A lone cysteine sat on one of the strands of the target, a DUF7668 domain-containing protein from Pseudoalteromonas, in a site bordered by acidic loops. The binder was a 71-residue helical minibinder. All structures and binding effects described here were predicted by computation, and none was measured.

Target sequence, possibly one domain of the protein: MDAIKDIENEHPIASHWRPIIKRAVDAFSQNDFGLSTPIENIKPIPVDIALANKSYVSDYGEVLISLPEDTWETSCARWMGDYWQIIVDLFTENEGRSDLVLNGRVMVKNGNISLEIGLIYVP

Starting binder: SEEAAVREAERLLDEEGVTDPKIRKKAVKAAKRAARQGNADLLELVRRYKEKAENGGYPSAYKKRQFEIFR

Computed backbone of the complex, before any changes:
Amino acid sequence: MDAIKDIENEHPIASHWRPIIKRAVDAFSQNDFGLSTPIENIKPIPVDIALANKSYVSDYGEVLISLPEDTWETSCARWMGDYWQIIVDLFTENEGRSDLVLNGRVMVKNGNISLEIGLIYVP
Amino acid sequence: SEEAAVREAERLLDEEGVTDPKIRKKAVKAAKRAARQGNADLLELVRRYKEKAENGGYPSAYKKRQFEIFR
Repeated sequence: MDAIKDIENEHPIASHWRPIIKRAVDAFSQNDFGLSTPIENIKPIPVDIALANKSYVSDYGEVLISLPEDTWETSCARWMGDYWQIIVDLFTENEGRSDLVLNGRVMVKNGNISLEIGLIYVP
Repeated sequence: SEEAAVREAERLLDEEGVTDPKIRKKAVKAAKRAARQGNADLLELVRRYKEKAENGGYPSAYKKRQFEIFR
């Protein structure tokens, strides 16, 4: 699945972005919301964003788990003119599919992907 | 009270025809959270979970609204 530049509609997350997103969520599942070890193709996470996400997940009352393949059936991206906005459905230990989503941006320059981590929240 | 919110949420879920046990459990949890925060619009909350159940995920009414906020 290639990335689709469609400003009007949401589309599935591009297949080659999925491992990058999964690596971020794997770190979050181990309580590393700041990505203390840098991950290739992911921008450093501002400390205030990392702390906000940690606090929100704690207040939500569940433990994040690794993304299963099911997330790609419901997670989506939308082209915003200069970048893709993504919404990724998150999963938790006791719920499976949770109410939590991860918001983020994907930029592509000369074939190079840059993922900017946004907020985890319940829409 | 949280107990009152749970009873009312369950009543509204029945009235709206929401039968999926996973969705019902999430709506009840959300009603408890709303009660702790002093938020009282349980009908709106239950209807949002009904929409989530009917859409099944991607694309969902909740996600479409999120993308419009980002524009």

The starting design had no reliable modelled pose. Each candidate was made from, and compared with, the best design up to that point, called the parent. All mutations were in the binder.

The binder bearing Arg33Leu was predicted to stick to the target about as well as the parent. Trading a charge for a hydrophobic side chain on helix 2 left the pose unresolved, so there were no contacts to interpret. Arg33 stayed.

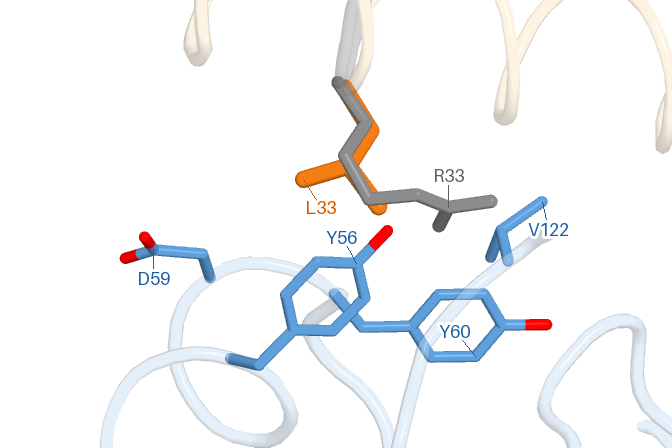
Arg33Leu in overlaid models near target Tyr56, Asp59, Tyr60 and Val122, with the old side chain gray, the new one orange and target residues blue. These views use one predicted model apiece and draw its polar contacts as dashes; the text counts only contacts that most of the models share.

With Tyr58Phe in place, the binder appeared in the model to match the parent. The new ring, in the loop before helix 4, lay against target Asp99 and Pro123, where the parent had offered no dependable pose. This brought no clear advantage, and Tyr58 was kept.

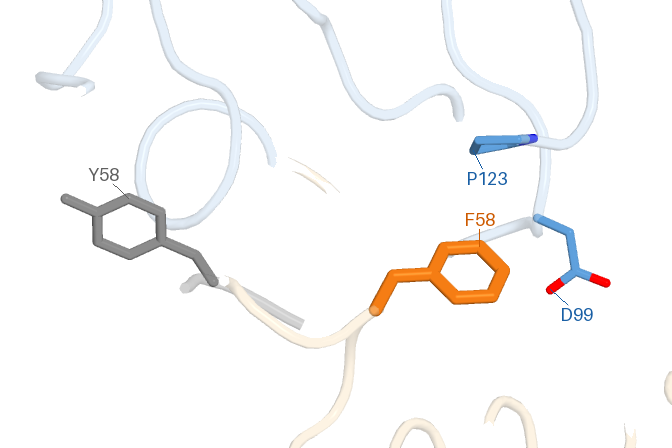
Tyr58Phe in overlaid models, beside target Asp99 and Pro123.

The binder was next altered by Lys63Arg+Phe70Leu, and its predicted grip tightened greatly. A defined pose emerged, with helix 4 across the target's strands. Arg63 formed a salt bridge with target Asp89, hydrogen-bonded to the Thr74 backbone and rested against Cys76 and Ile87. Leu70 nestled against target Gln85, Ile87 and Asn103, where it may have fitted better than a rigid ring. This candidate alone could not apportion the credit, and both mutations passed into the new parent.

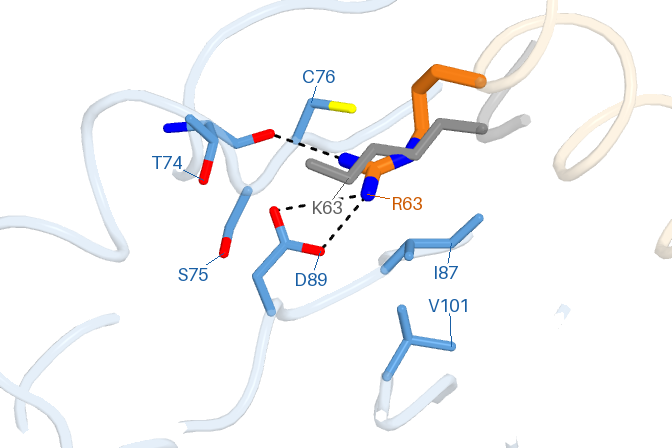
Lys63Arg among target Thr74, Ser75, Cys76, Ile87, Asp89 and Val101.

The candidate carrying Arg33Ile+Leu70Lys was predicted to bind far worse than the parent and was dropped. Arg33 had lain against target Val122 and Leu70 against the strands, but now no convincing pose remained. A charge beside target Ile87 was a plausible cause, although the helix 2 mutation could have contributed.

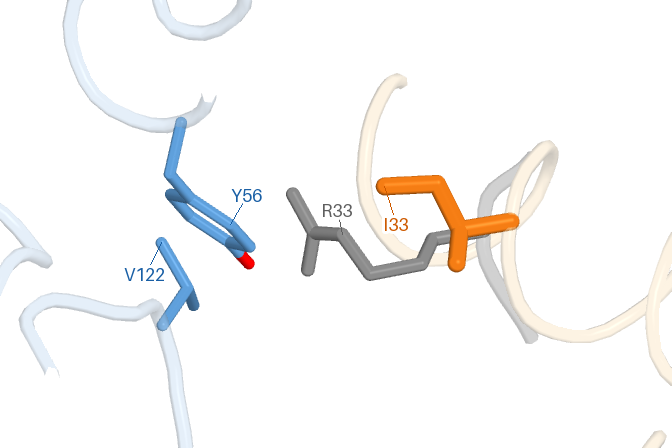
Arg33Ile laid onto the parent's pose, near target Tyr56 and Val122.

With Lys29Arg+Leu70Ala, the modelled binder fell far short of the parent, which was retained. Lys29 on helix 2 had hydrogen-bonded to the backbone of target Tyr60, and alanine was probably too small to replace the packing of Leu70. The pose again became uncertain. Both this pair and the previous one removed Leu70, which suggested that it mattered without isolating it.

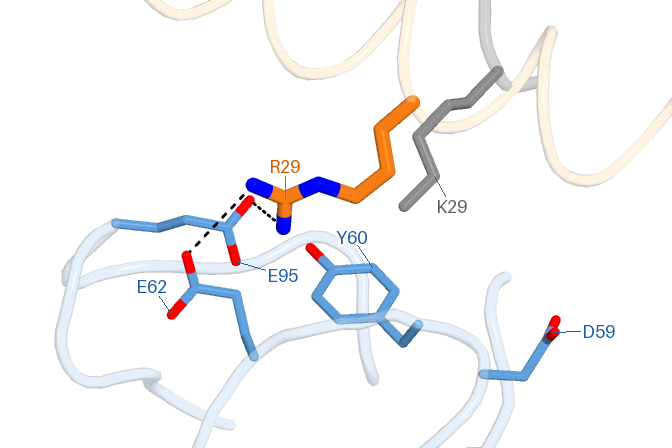
Lys29Arg near target Asp59, Tyr60, Glu62 and Glu95.

Phe67Met loosened the predicted grip and was not kept. On helix 4, Phe67 had covered target Glu10, Cys76, Ala77, Arg78, Gln85, Ile86 and Ile87. Methionine reached most of these and added Met80, but missed Ile86. Elsewhere, binder Arg71 met target Met80 and binder Tyr58 left target Asp99. A flexible chain seemed to fill this broad patch less well than a flat ring.

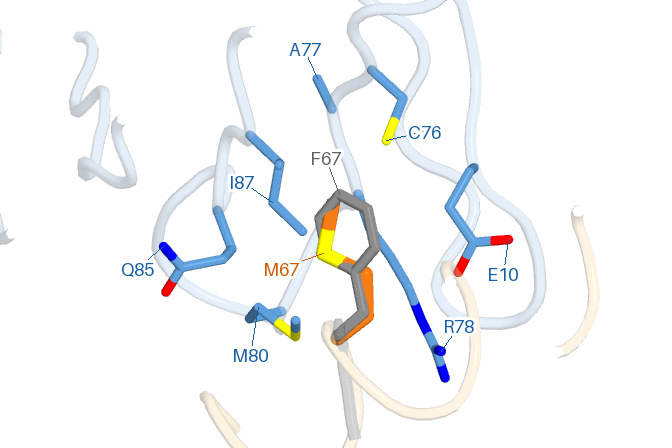
Phe67Met with target Glu10, Cys76, Ala77, Arg78, Met80, Gln85 and Ile87.

The binder bearing Lys64Phe+Arg71Asp was computed to hold the target far less well than the parent and was set aside. Lys64 on helix 4 had formed a salt bridge with target Glu10, while the terminal Arg71 had sat close to the like charge of target Arg78. Aspartate might have relieved that repulsion, yet the pair left no trustworthy pose. Losing the salt bridge was one possible reason, though neither mutation was tried alone.

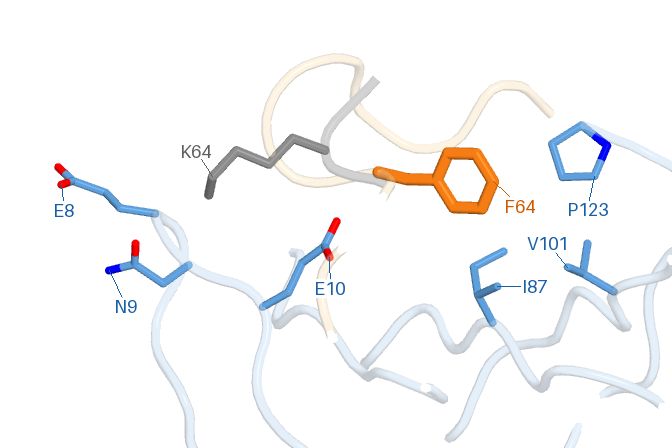
Lys64Phe near target Glu8, Asn9, Glu10, Ile87, Val101 and Pro123.

With Gln66Leu in place, the binder was predicted to underperform the parent by a wide margin, so Gln66 stayed. This helix 4 glutamine had leaned on target Pro123, and with leucine the model found no settled pose. Leucine would ordinarily suit a proline neighbour, and the contacts did not explain the result.

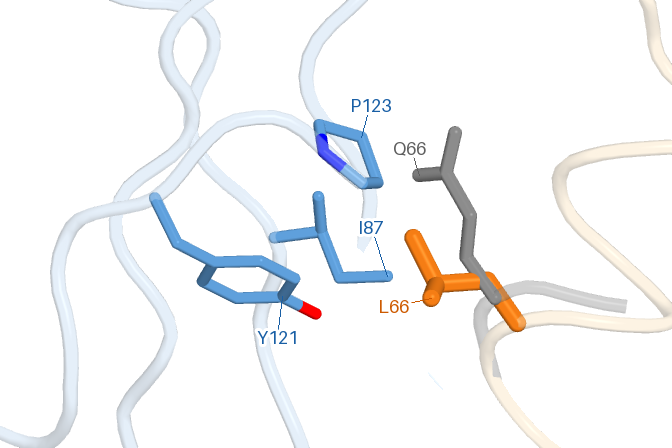
Gln66Leu near target Ile87, Tyr121 and Pro123.

The binder was then altered by Lys26Phe, which tightened its modelled grip greatly and was carried forward. Lys26 on helix 2 had touched target Glu95 and hydrogen-bonded to the Arg97 backbone. Phenylalanine spread across Glu95, Ser98 and Asp99, and the pose shifted. Binder Lys22 took up the bond to Arg97, while Lys29 gained packing on target Tyr60 and a salt bridge with Glu95. Binder Lys52, Gly56 and Tyr58 lost hydrogen bonds to the target's backbone at Ser98, Arg97 and Asp99, respectively. The acidic loop apparently offered good surface for a ring, with nearby lysines supplying polar partners.

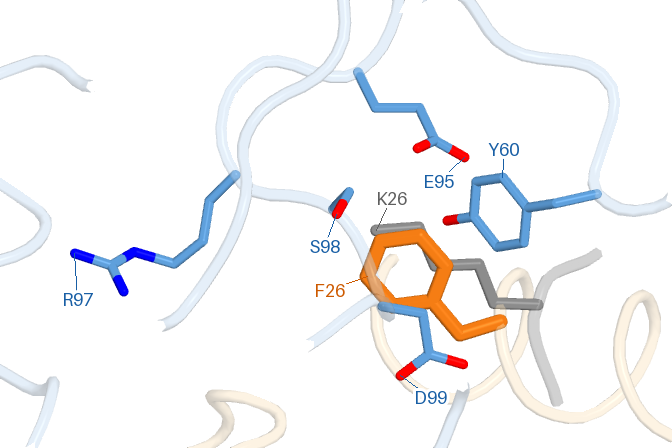
Lys26Phe with target Tyr60, Glu95, Arg97, Ser98 and Asp99.

The candidate bearing Lys52Phe was predicted to stick far better than the parent and replaced it. Lys52 on helix 3 had made a salt bridge with target Asp99, and had both touched Pro123 and bonded to its backbone. Phe52 instead lay on Arg97 and Asp99. Binder Tyr58 regained its packing and hydrogen bond at Asp99, and Lys22 settled against Glu95. The salt bridge from Lys29 to Glu95 was lost, as were contacts from Tyr58 to target Thr74 and from binder Pro59 to target Asp89. Covering the loop probably outweighed ion pairs, which are often worth little when exposed to water.

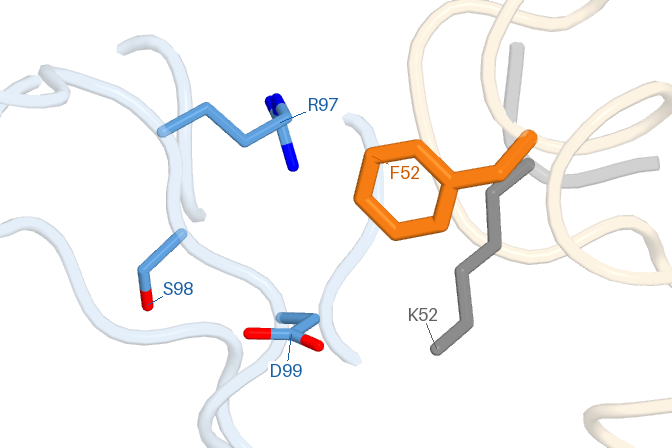
Lys52Phe in overlaid models, beside target Arg97, Ser98 and Asp99.

With Phe67Asp, the binder appeared far weaker than the parent in the model and was discarded. Of the broad patch under the ring, aspartate only grazed target Gln85. The pose moved, restoring the salt bridge from binder Lys29 to Glu95 but breaking its bond to Tyr60, and pulling binder Lys22 off Glu95 and Arg33 off Val122. A short, charged side chain presumably could not cover this surface.

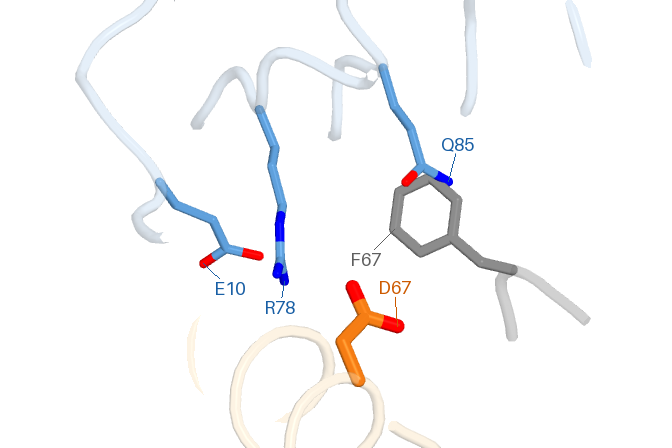
Phe67Asp in overlaid models, near target Glu10, Arg78 and Gln85.

Gln66Arg loosened the predicted grip severely, and the parent stood. Arginine gave up the contact with target Pro123 and found no lasting partner. In the shifted pose, binder Tyr58 moved from target Asp99 to Thr74 and Arg97, while Lys22 left Glu95 and Lys29 paired with it. Since leucine had also fared poorly, the position seemed to depend on glutamine's particular shape and neutral polarity.

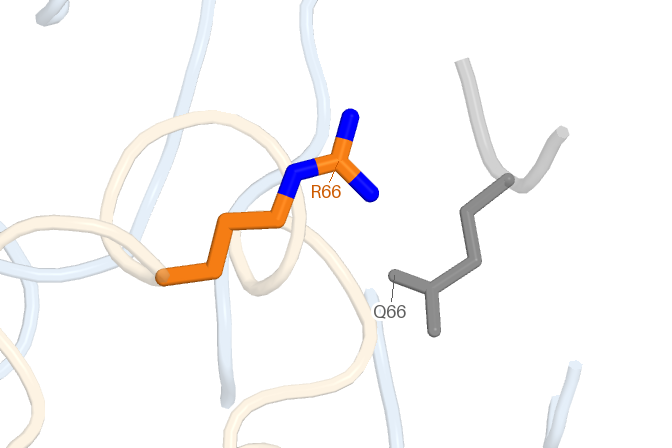
Gln66Arg in overlaid models, with no target residue close enough to be drawn.

The binder bearing Phe26Glu was expected to stick far worse than the parent, so Phe26 remained. In place of a ring lying on the loop, a carboxylate sat near target Glu95 and Asp99, and binder Lys22 lost its bond to the Arg97 backbone. Charge repulsion probably compounded the loss of packing.

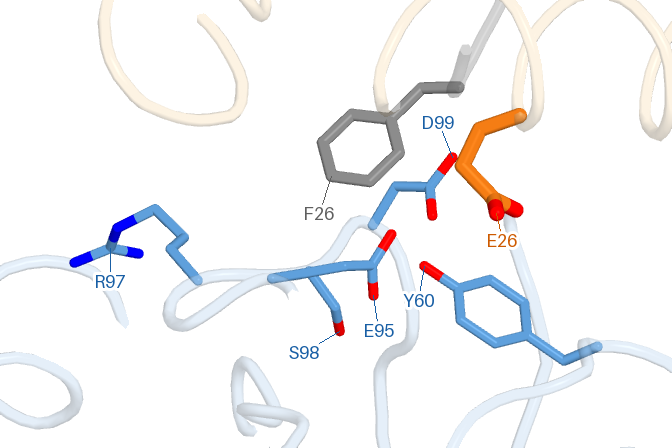
Phe26Glu with target Tyr60, Glu95, Arg97, Ser98 and Asp99.

With Arg63Tyr in place, the modelled binder trailed the parent badly and was not pursued. Arginine had tied together target Thr74, Cys76, Ile87 and Asp89, whereas tyrosine yielded no credible pose. A neutral ring could not form the salt bridge and may have been too bulky for the space.

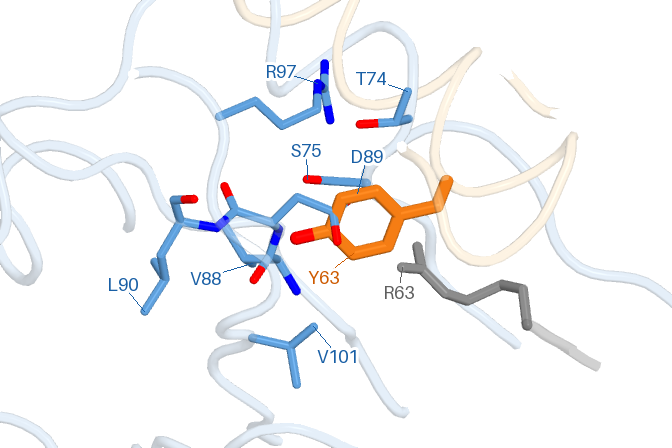
Arg63Tyr laid onto the parent's pose, near target Thr74, Ser75, Val88, Asp89, Leu90, Arg97 and Val101.

The binder was altered by Phe67Tyr, and its computed grip loosened, so phenylalanine was retained. Tyrosine kept much of the packing and hydrogen-bonded to the backbone of target Cys76 and Ala77, but no longer packed against Ala77 or Ile86. Binder Glu68 lost its salt bridge with target Arg78, while Tyr58 gained contact with Val101. The new bonds perhaps failed to repay the cost of accommodating the hydroxyl.

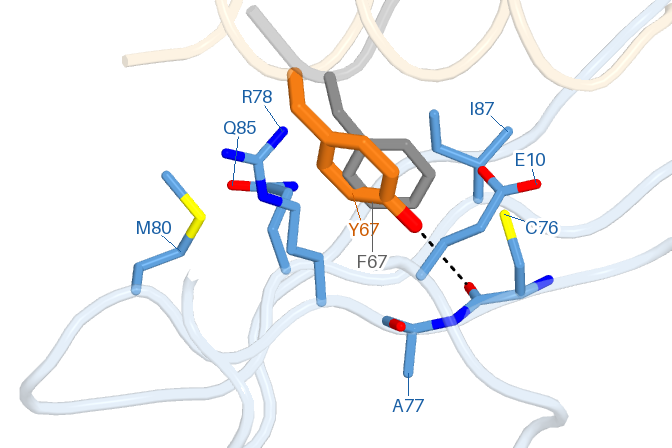
Phe67Tyr with target Glu10, Cys76, Ala77, Arg78, Met80, Gln85 and Ile87.

The candidate bearing Arg63Lys was predicted to bind about as well as the parent, which stayed in place. Lysine reproduced arginine's contacts with target Thr74, Cys76, Ile87 and Asp89, while binder Tyr58 picked up Val101 and Phe67 picked up Met80. Either long cation seemed to serve. This pointed to Phe70Leu as the main source of the earlier paired gain, although the background had since changed.

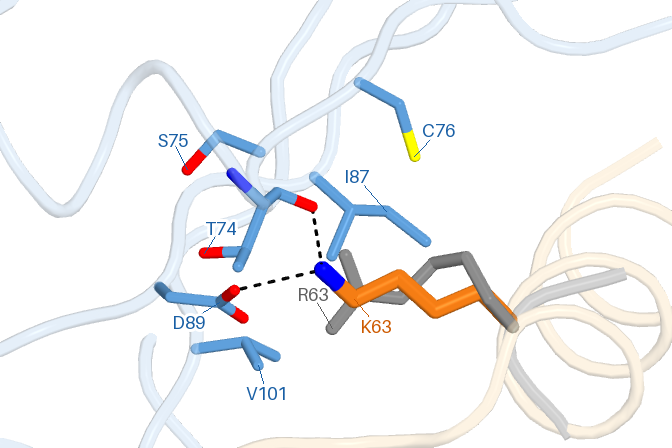
Arg63Lys among target Thr74, Ser75, Cys76, Ile87, Asp89 and Val101.

The best design overall carried Lys26Phe+Lys52Phe+Lys63Arg+Phe70Leu. It was predicted to bind far better than the start, with a confidently modelled interface.

Final binder: SEEAAVREAERLLDEEGVTDPKIRKFAVKAAKRAARQGNADLLELVRRYKEFAENGGYPSAYRKRQFEILR

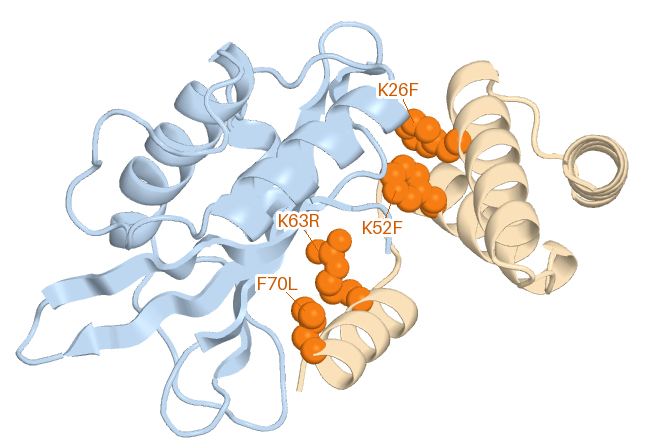
The final complex, with the target pale blue, the binder pale orange and side chains that differ from the start as orange spheres.

Across the target's strands, the predictions favored helix 4 presenting phenylalanine at 67 to the patch around Cys76 and Ile87, arginine or lysine at 63 to Asp89, and probably leucine at 70. Glutamine was preferred at 66, against target Pro123. On the target loop from Glu95 to Asp99, they favored phenylalanine over lysine at both 26 and 52, despite the negative charge there. Binder Lys22, Tyr49, Gly56 and Tyr58 added hydrogen bonds to that loop, while Lys64 and Glu68 paired with target Glu10 and Arg78, though the value of these contacts was not isolated.

The predictions argued against acids at 26 or 67, tyrosine at 63, and leucine or arginine at 66. Even methionine and tyrosine fell short at 67, where a close nonpolar fit seemed to count for more than extra hydrogen bonds.